Side-chain edits in a minibinder against an AbiEii/AbiGii family protein

The target was a nucleotidyl transferase of the AbiEii/AbiGii toxin family, from Bacteroidota.

Target sequence: MTRCFVLSDLFAGKMHALVFRNWKSRVKGRDWYDFEWYVRNGTELNFDHLQERIRQFDGLELNKEQFIEKLKERLAHTDINAVKRDVQRFVVNPEELEIWSNDYFLQVADMIRFK

Starting binder sequence: ENYEGKIIEVQAKQEGKRYVIALYIYDLDGNFLNEVADVFTKEEAEKVLKKFKPGSEIIADKEDSDYIFYYFIQ

This is the structural model for those sequences.
Amino acid sequence: MTRCFVLSDLFAGKMHALVFRNWKSRVKGRDWYDFEWYVRNGTELNFDHLQERIRQFDGLELNKEQFIEKLKERLAHTDINAVKRDVQRFVVNPEELEIWSNDYFLQVADMIRFK
Amino acid sequence: ENYEGKIIEVQAKQEGKRYVIALYIYDLDGNFLNEVADVFTKEEAEKVLKKFKPGSEIIADKEDSDYIFYYFIQ
């Protein structure tokens, strides 16, 4: 079968999960780890795909600026130590997490490129 | 709330230091049920490919089917 996954679509799915999923008692640090990788990899975010997921699952219609605002709100107000504790269980080299801070992830968000 | 299916195809592609792995899952009547994909480190990908092979049956919560990999690599 010809491969049908596009990284820009997978990035969009992860961004939807990071911003909109409600993990009541547990933050999913994995989403932050993957978010960092997508940005560092230079993957463009497919906003049309993201917008469709938001419309379908959340009943909202957001433009790029509104989405970035919600993303930054989540990144700024989540306990970064909880994120680090959750992700450390599958990270071989904990030195990867030394630069993780709320401000760092706000900078990562500023580096998002849209498709 | 659960679905039961069989993995018919597994695709993997390397993207730098990560691996995209996709499972193509059909129900027991042979109809396409779901396509589940995510991005993994090399170590994670090795675990995923050992556990999810063509012919394997799976049972997953429909609402959590996107996390089928997560349950096995943690």
């Amino acid at each position: 079968m010809t491969r049908c996954f596009v990284l820009s679509d997978l990035f969009a799915g992860k961004m939807h999960a990071l911003v909109f999923r409600n993990w009541k008692s547990r933050v999913k640090g994995r989403d932050w780890y993957d978010f960092e990788w997508y940005v560092r990899n230079g993957t463009e975010l497919n906003f049309d795909h993201l917008q469709e997921r938001i419309r379908q699952f959340d009943g909202l219609e957001l433009n790029k600026e509104q989405f970035i605002e919600k993303l930054k709100e989540r990144l700024a107000h989540t306990d970064i130590n909880a994120v680090k504790r959750d992700v450390q269980r599958f990270v071989v080299n904990p030195e990867e997490l030394e630069i993780w801070s709320n401000d760092y992830f706000l900078q990562v968000a500023d580096m998002i490129r849209f498709k | 709330e659960n679905y039961e299916g069989k993995i018919i195809e597994v695709q993997a592609k390397q993207e730098g230091k990560r691996y995209v792995i996709a499972l193509y899952i059909y129900d027991l009547d042979g109809n396409f049920l779901n396509e589940v994909a995510d991005v993994f480190t090399k170590e994670e990908a090795e675990k995923v490919l050992k556990k999810f092979k063509p012919g394997s049956e799976i049972i997953a919560d429909k609402e959590d089917s996107d996390y089928i990999f997560y349950y096995f690599i943690q």

Nothing here rests on a binding experiment: every structure and every outcome is a prediction.

The first step made two edits to the starting binder, the initial baseline: Ala12→Arg and Asp66→Gly. Ala12, in the first strand, had no lasting contact with the target, while Asp66, in the second helix, formed a salt bridge with target Arg21. The variant ranked far worse and could not be placed reliably on the target. Glycine removes the charge and tends to destabilize helices, but the new arginine may also have contributed.

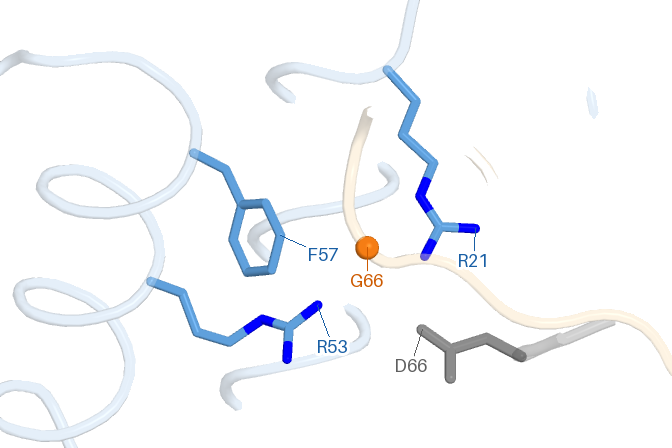
Asp66→Gly overlaid on the baseline pose near target Arg21, Arg53 and Phe57, with the old side chain gray, the new one orange and target residues blue. Only one of the repeated predictions is pictured each time, with dashes for its possible hydrogen bonds; the text goes by what most predictions agree on, which may be fewer bonds.

Glu9→Ile changed a first-strand residue that rested against target Met1. Predicted affinity was far lower, and the binding mode became uncertain. Isoleucine would ordinarily suit a methionine neighbor, so that contact does not explain the loss.

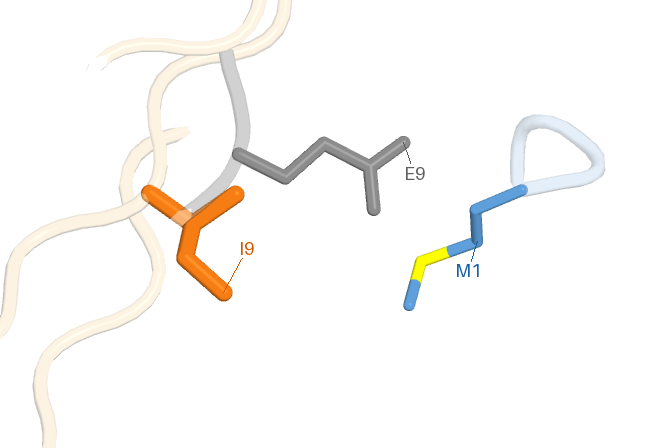
Glu9→Ile overlaid on the baseline pose beside target Met1.

Ala12→Val enlarged a first-strand side chain that had no regular partner on the target. The ranking was essentially unchanged, and the edit was not kept. Valine found no partner either, which probably explains the indifference, although binder Glu15 gained a contact with target Trp37.

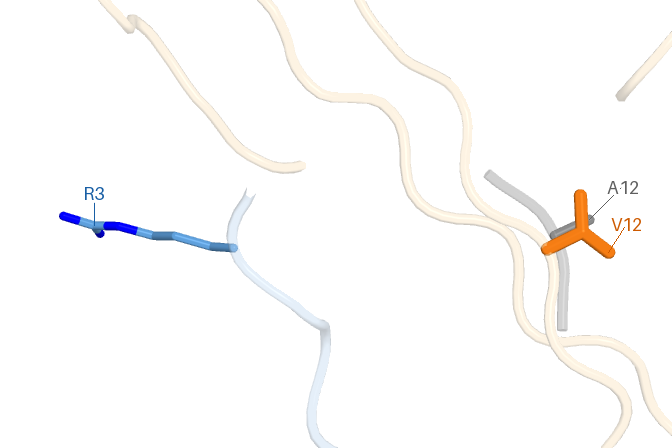
Ala12→Val with target Arg3.

The next step combined Lys13→Tyr and Gln74→Ile. Lys13, in the first strand, made no persistent contact, and the terminal Gln74 only grazed target Arg89. This pair ranked far worse. No dependable complex emerged, and the sparse original contacts offer no explanation.

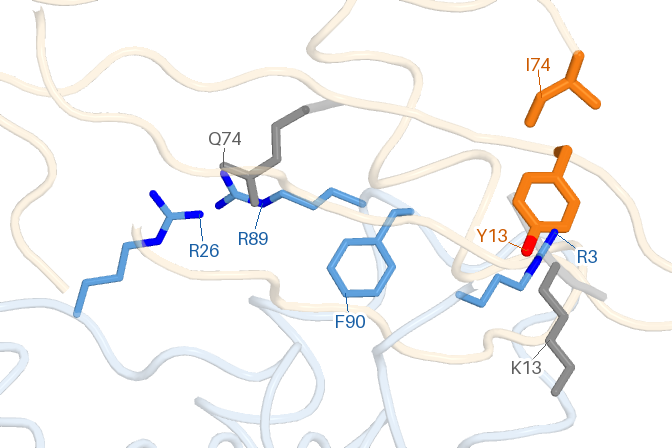
Lys13→Tyr and Gln74→Ile overlaid on the baseline pose, with target Arg3, Arg26, Arg89 and Phe90.

In the first helix, Glu44→Ile replaced the salt-bridge partner of target Arg30. Predicted affinity was lower, with the binder's position left unresolved. A hydrocarbon side chain cannot balance arginine's charge, so loss of the ion pair was a likely cause.

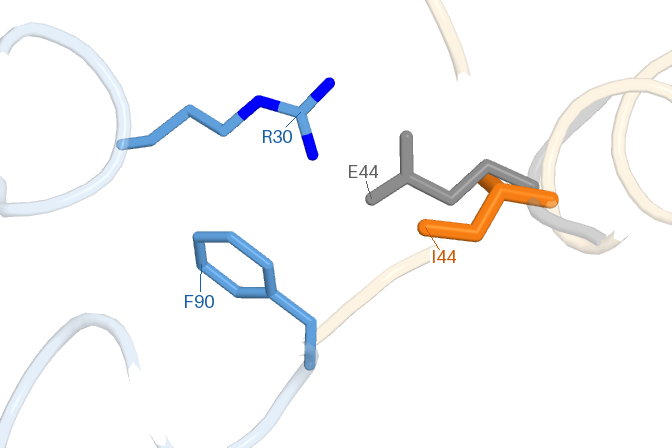
Glu44→Ile overlaid on the baseline pose near target Arg30 and Phe90.

Tyr24→Trp and Glu35→Leu were made together in the second and third strands, where Tyr24 lay against target Met1 and Glu35 against target Phe5. The result ranked worse and gave no trustworthy arrangement of the two chains. The more hydrophobic side chains may have fitted poorly, though their effects could not be separated.

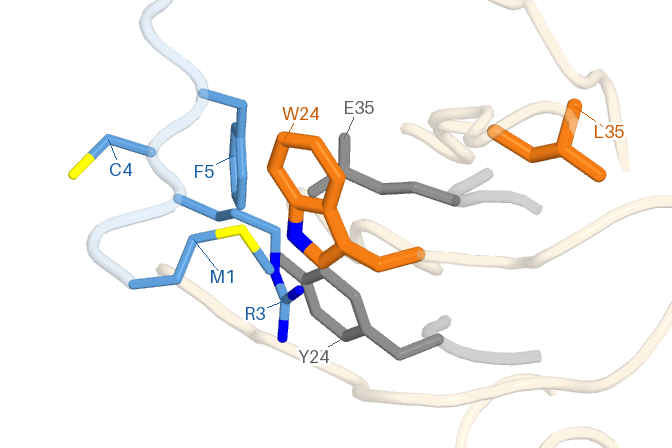
Tyr24→Trp and Glu35→Leu with target Met1, Arg3, Cys4 and Phe5.

Another step paired Phe40→Asp with Tyr67→Trp. Phe40, in the third strand, brushed target Arg30, and Tyr67, in the second helix, leaned on target Arg21 and Trp23. Predicted affinity came out lower. Without a well-defined complex, it remained unclear whether the lost phenyl ring or the bulkier indole was responsible.

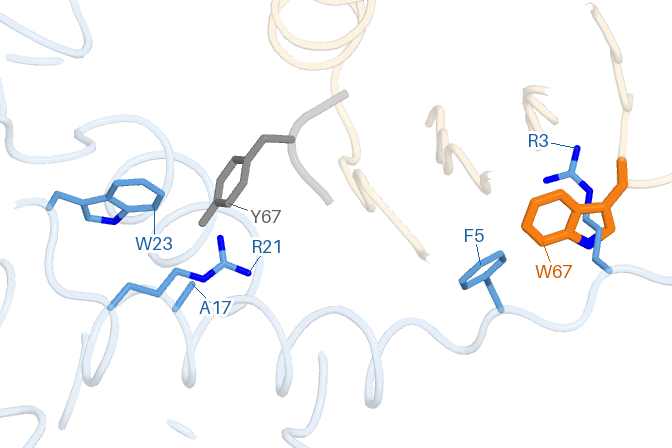
Tyr67→Trp overlaid on the baseline pose, with target residues including Arg21 and Trp23.

Val36→Gly and Phe40→Glu altered third-strand residues that made only glancing contact with target Phe5 and Arg30, respectively. The design ranked far worse, and its placement was unreliable. Valine and phenylalanine both favor strands, so the damage may have been to the binder's own fold.

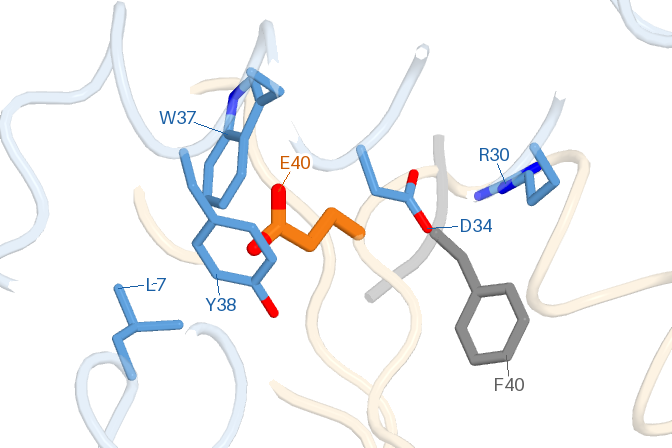
Phe40→Glu overlaid on the baseline pose, with target residues including Arg30, Asp34 and Trp37.

Lys17→Asp and Tyr67→Glu introduced two acids. Lys17 sat in a loop with no stable target contact, while Tyr67 touched target Arg21 and Trp23. Predicted affinity was far higher, and this variant became the baseline. Asp17 formed a salt bridge with target Arg40 and a hydrogen bond to target Trp37, and Glu67 paired with target Lys28. Elsewhere, binder Tyr24 left target Met1 and hydrogen-bonded to the backbone of target Phe5. Matching acids to basic target residues plausibly helped, but neither edit could be credited alone.

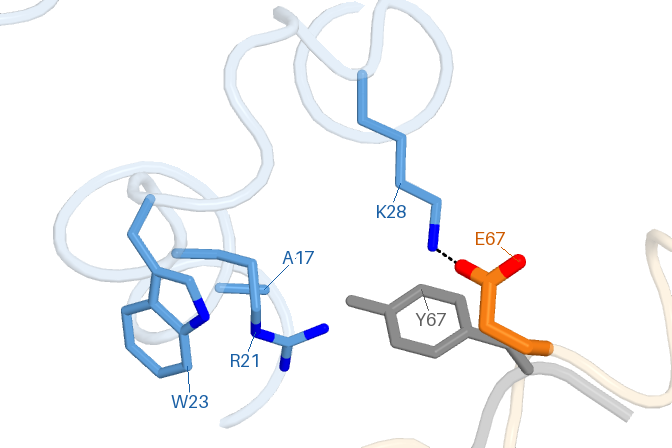
Tyr67→Glu with target Ala17, Arg21, Trp23 and Lys28.

Gln11→His changed a first-strand residue that now lay against target Met1 and Phe5. It ranked worse than the new baseline. Histidine kept neither contact, and binder Tyr24 lost its bond to the target backbone. The rigid ring probably could not follow the path of the flexible glutamine.

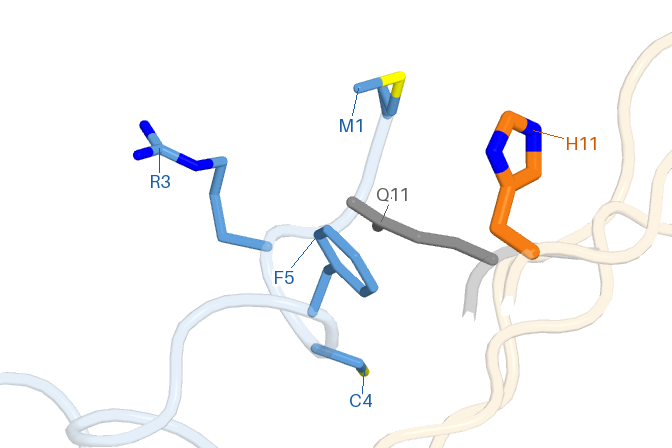
Gln11→His with target Met1, Arg3, Cys4 and Phe5.

Further along that strand, Glu15→Tyr replaced an acid lying against target Leu7 and Trp37. Predicted affinity was higher, and the edit was carried forward. Tyrosine kept both contacts and also reached target Phe5, suggesting that an aromatic ring suited this nonpolar patch better than a carboxylate. The gain came even though binder Asp17 lost its links to target Trp37 and Arg40.

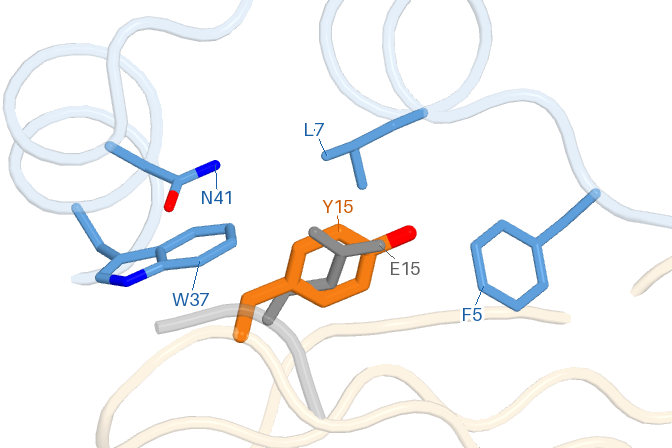
Glu15→Tyr with target Phe5, Leu7, Trp37 and Asn41.

Val20→Thr was then combined with the reversion Glu67→Tyr. Val20, in the second strand, touched target Phe5, and Glu67 was paired with target Lys28. The combination ranked far worse. Thr20 contacted target Leu10 instead, Tyr67 returned to target Trp23, and binder Lys13 and Tyr15 both came away from target Phe5. Either a hydroxyl in nonpolar surroundings or the missing salt bridge could account for the decline.

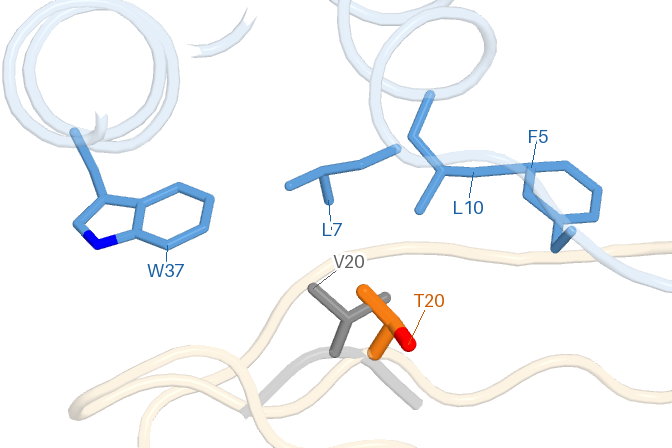
Val20→Thr with target Phe5, Leu7, Leu10 and Trp37.

Arg18→Phe and Phe32→Tyr followed. Arg18, in the second strand, lay against target Tyr33 and Trp37 and hydrogen-bonded to the former, though it was near the like charge of target Arg40. The loop residue Phe32 rested on target Arg3. Predicted affinity was far lower. Phe18 retained only the tryptophan contact, Tyr32 disengaged, and binder Tyr24 lost its backbone bond to target Phe5. Any relief of charge repulsion was apparently outweighed by these losses.

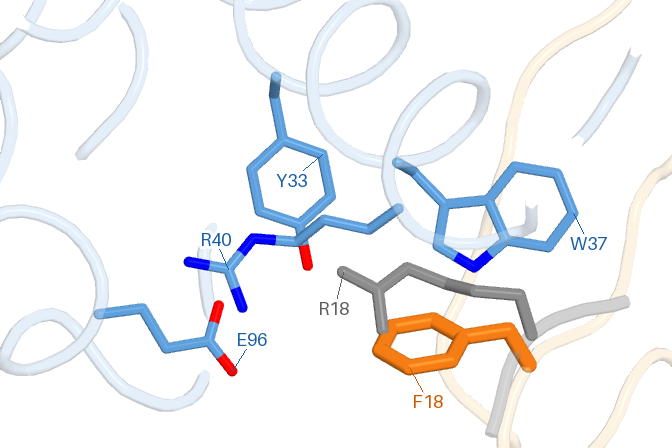
Arg18→Phe with target Tyr33, Trp37, Arg40 and Glu96.

Phe32→Asp and Tyr70→Gln removed two rings, one touching target Arg3 and the other, in the second helix, touching target Arg30. The variant ranked far worse. Gln70 still met target Arg30 and added target Phe90, but Asp32 made no lasting contact, despite the potential for an ion pair. Both replacements of Phe32 thus lost target Arg3, hinting that the phenyl ring mattered, although neither was tested alone.

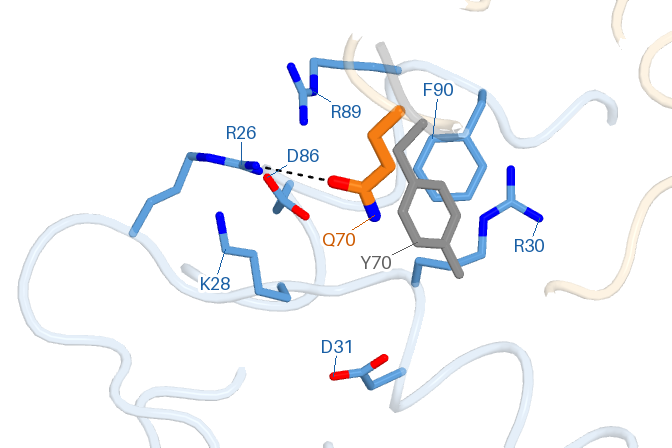
Tyr70→Gln with target residues including Lys28, Arg30, Asp86 and Phe90.

Val39→Ile extended a third-strand residue that sat against target Asp34 and Trp37 and hydrogen-bonded through its backbone to target Arg30. Predicted affinity stayed about level, so valine was retained. Isoleucine preserved these interactions and also reached target Tyr38. A similar branched side chain probably left the backbone bond undisturbed, and the added contact brought no clear benefit.

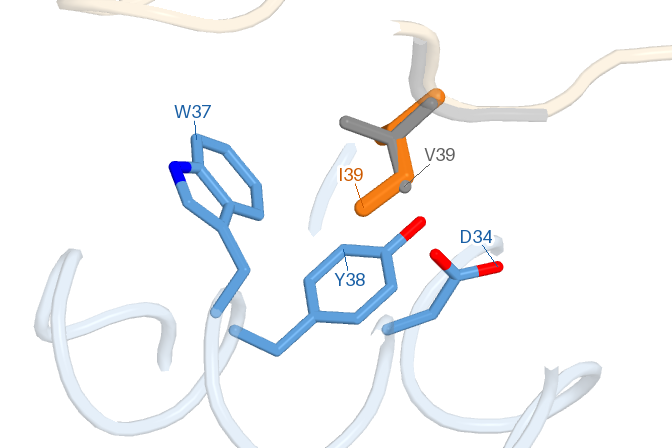
Val39→Ile with target Asp34, Trp37 and Tyr38.

Tyr24→Thr shortened the second-strand residue that lay along target Arg3 and Cys4 and bonded to the backbone of target Phe5. This single edit ranked far worse. Threonine only skimmed target Arg3, and binder Tyr26 lost its hydrogen bond to that arginine. Threonine also carries a hydroxyl, but presumably lacked the reach and flat surface of tyrosine.

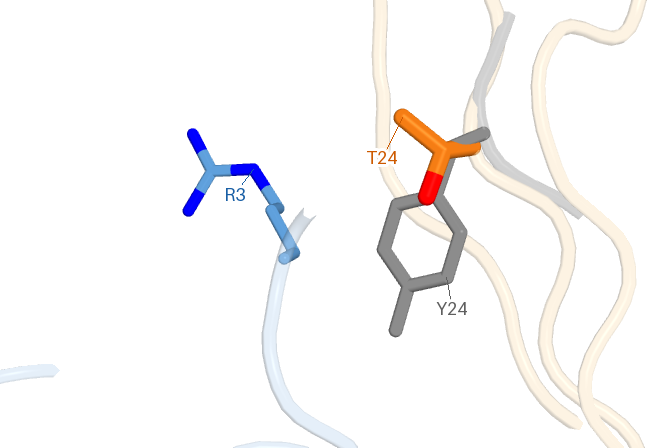
Tyr24→Thr near target Arg3, with the baseline binder overlaid on the variant's pose.

In the third strand, Glu35→Ile replaced an acid resting on target Phe5. Predicted affinity ended up far lower. Isoleucine did not hold the contact, and binder Tyr26 and Phe32 both lost target Arg3. Together with the earlier leucine variant, this suggested that glutamate's length or polarity mattered more here than hydrophobicity.

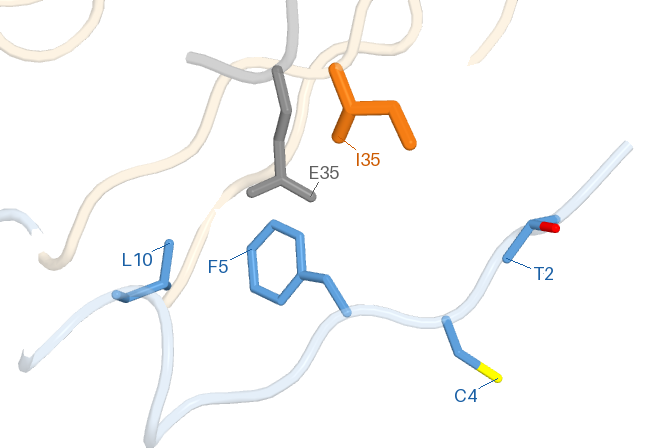
Glu35→Ile with target Thr2, Cys4, Phe5 and Leu10.

Ile73→Leu exchanged isomers at the end of the second helix, where isoleucine had no consistent target contact. The variant ranked better and became the baseline. Leu73 settled against target Phe90, binder Tyr70 gained contact with the same ring and a hydrogen bond to target Asp86, and binder Glu67 met target Trp23. Leucine branches farther from the backbone and suits helices better, which may have helped seat this helix.

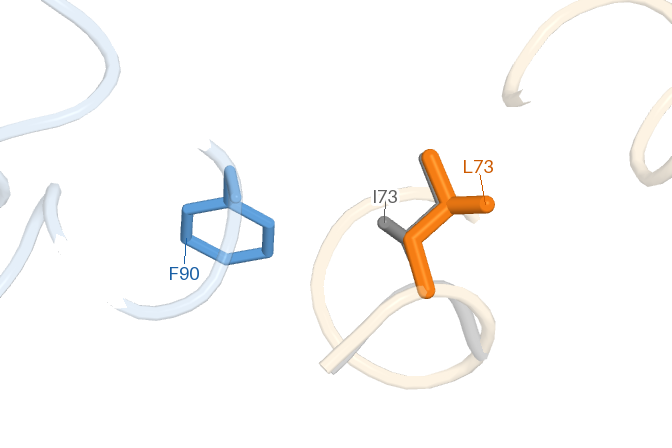
Ile73→Leu with target Phe90.

Ala22→Val and Tyr24→Gln both fell in the second strand. Ala22 touched target Phe5, while Tyr24 bonded to that residue's backbone and lay along target Arg3 and Cys4. Predicted affinity was far lower. Val22 kept its contact, but Gln24 merely brushed target Met1 and Arg3. The resemblance to the threonine variant pointed to loss of the tyrosine, though crowding by valine could not be excluded.

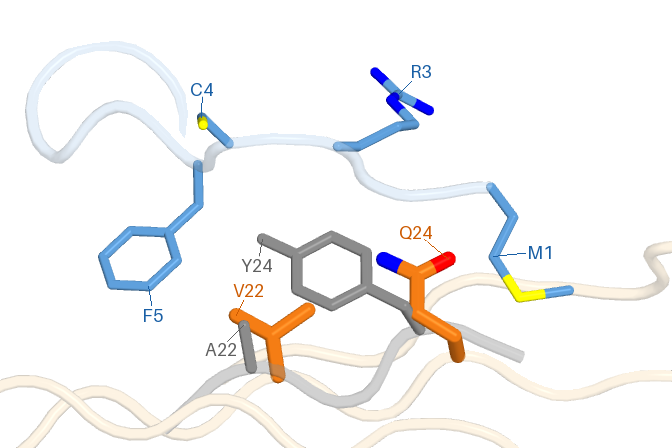
Tyr24→Gln and Ala22→Val with target Met1, Arg3, Cys4 and Phe5.

The best design overall carried Glu15→Tyr, Lys17→Asp, Tyr67→Glu and Ile73→Leu. It ranked far better than the start, and its interface was predicted with confidence.

Final binder sequence: ENYEGKIIEVQAKQYGDRYVIALYIYDLDGNFLNEVADVFTKEEAEKVLKKFKPGSEIIADKEDSDEIFYYFLQ

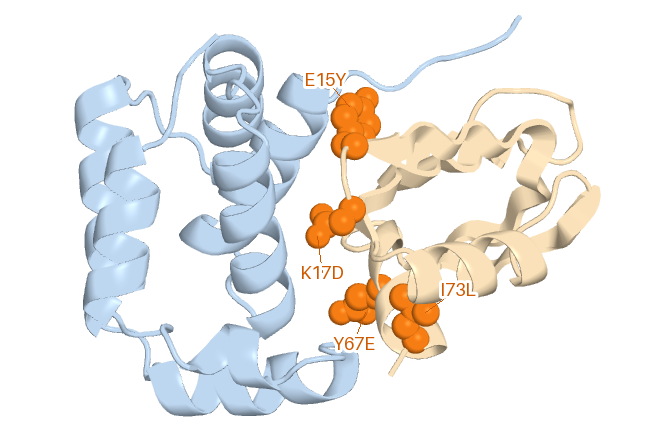
The whole final complex, with the target pale blue, the binder pale orange and side chains that differ from the start shown as orange spheres.

The predictions favored a binder whose strands covered the target's N-terminal segment and the nearby nonpolar patch. Binder position 24 called for tyrosine, with its ring along target Arg3 and Cys4 and a hydrogen bond to the backbone of target Phe5. Tyrosine at position 15 spanned target Phe5, Leu7 and Trp37. Long polar side chains were preferred at binder Gln11 and Glu35, while the case for keeping Arg18, Val20 and Phe32 rested on paired edits.

Around this center, the favored design set acids against target bases: binder Glu44 with target Arg30 and, though never varied, binder Asp38 and Asp64 with target Lys14 and Arg21. Acids at binder positions 17 and 67 were favored as a pair, but their salt bridges were absent from the final model, so their role remained uncertain. In the second helix, Leu73 and Tyr70 supplied nonpolar surface for target Phe90.

The predictions argued against shortening binder Tyr24, against trading Glu9, Glu35 or Glu44 for isoleucine and, more tentatively, against placing glycine in a strand or helix. Added hydrophobic surface was no general remedy, and appeared to help only where its shape and reach suited the target.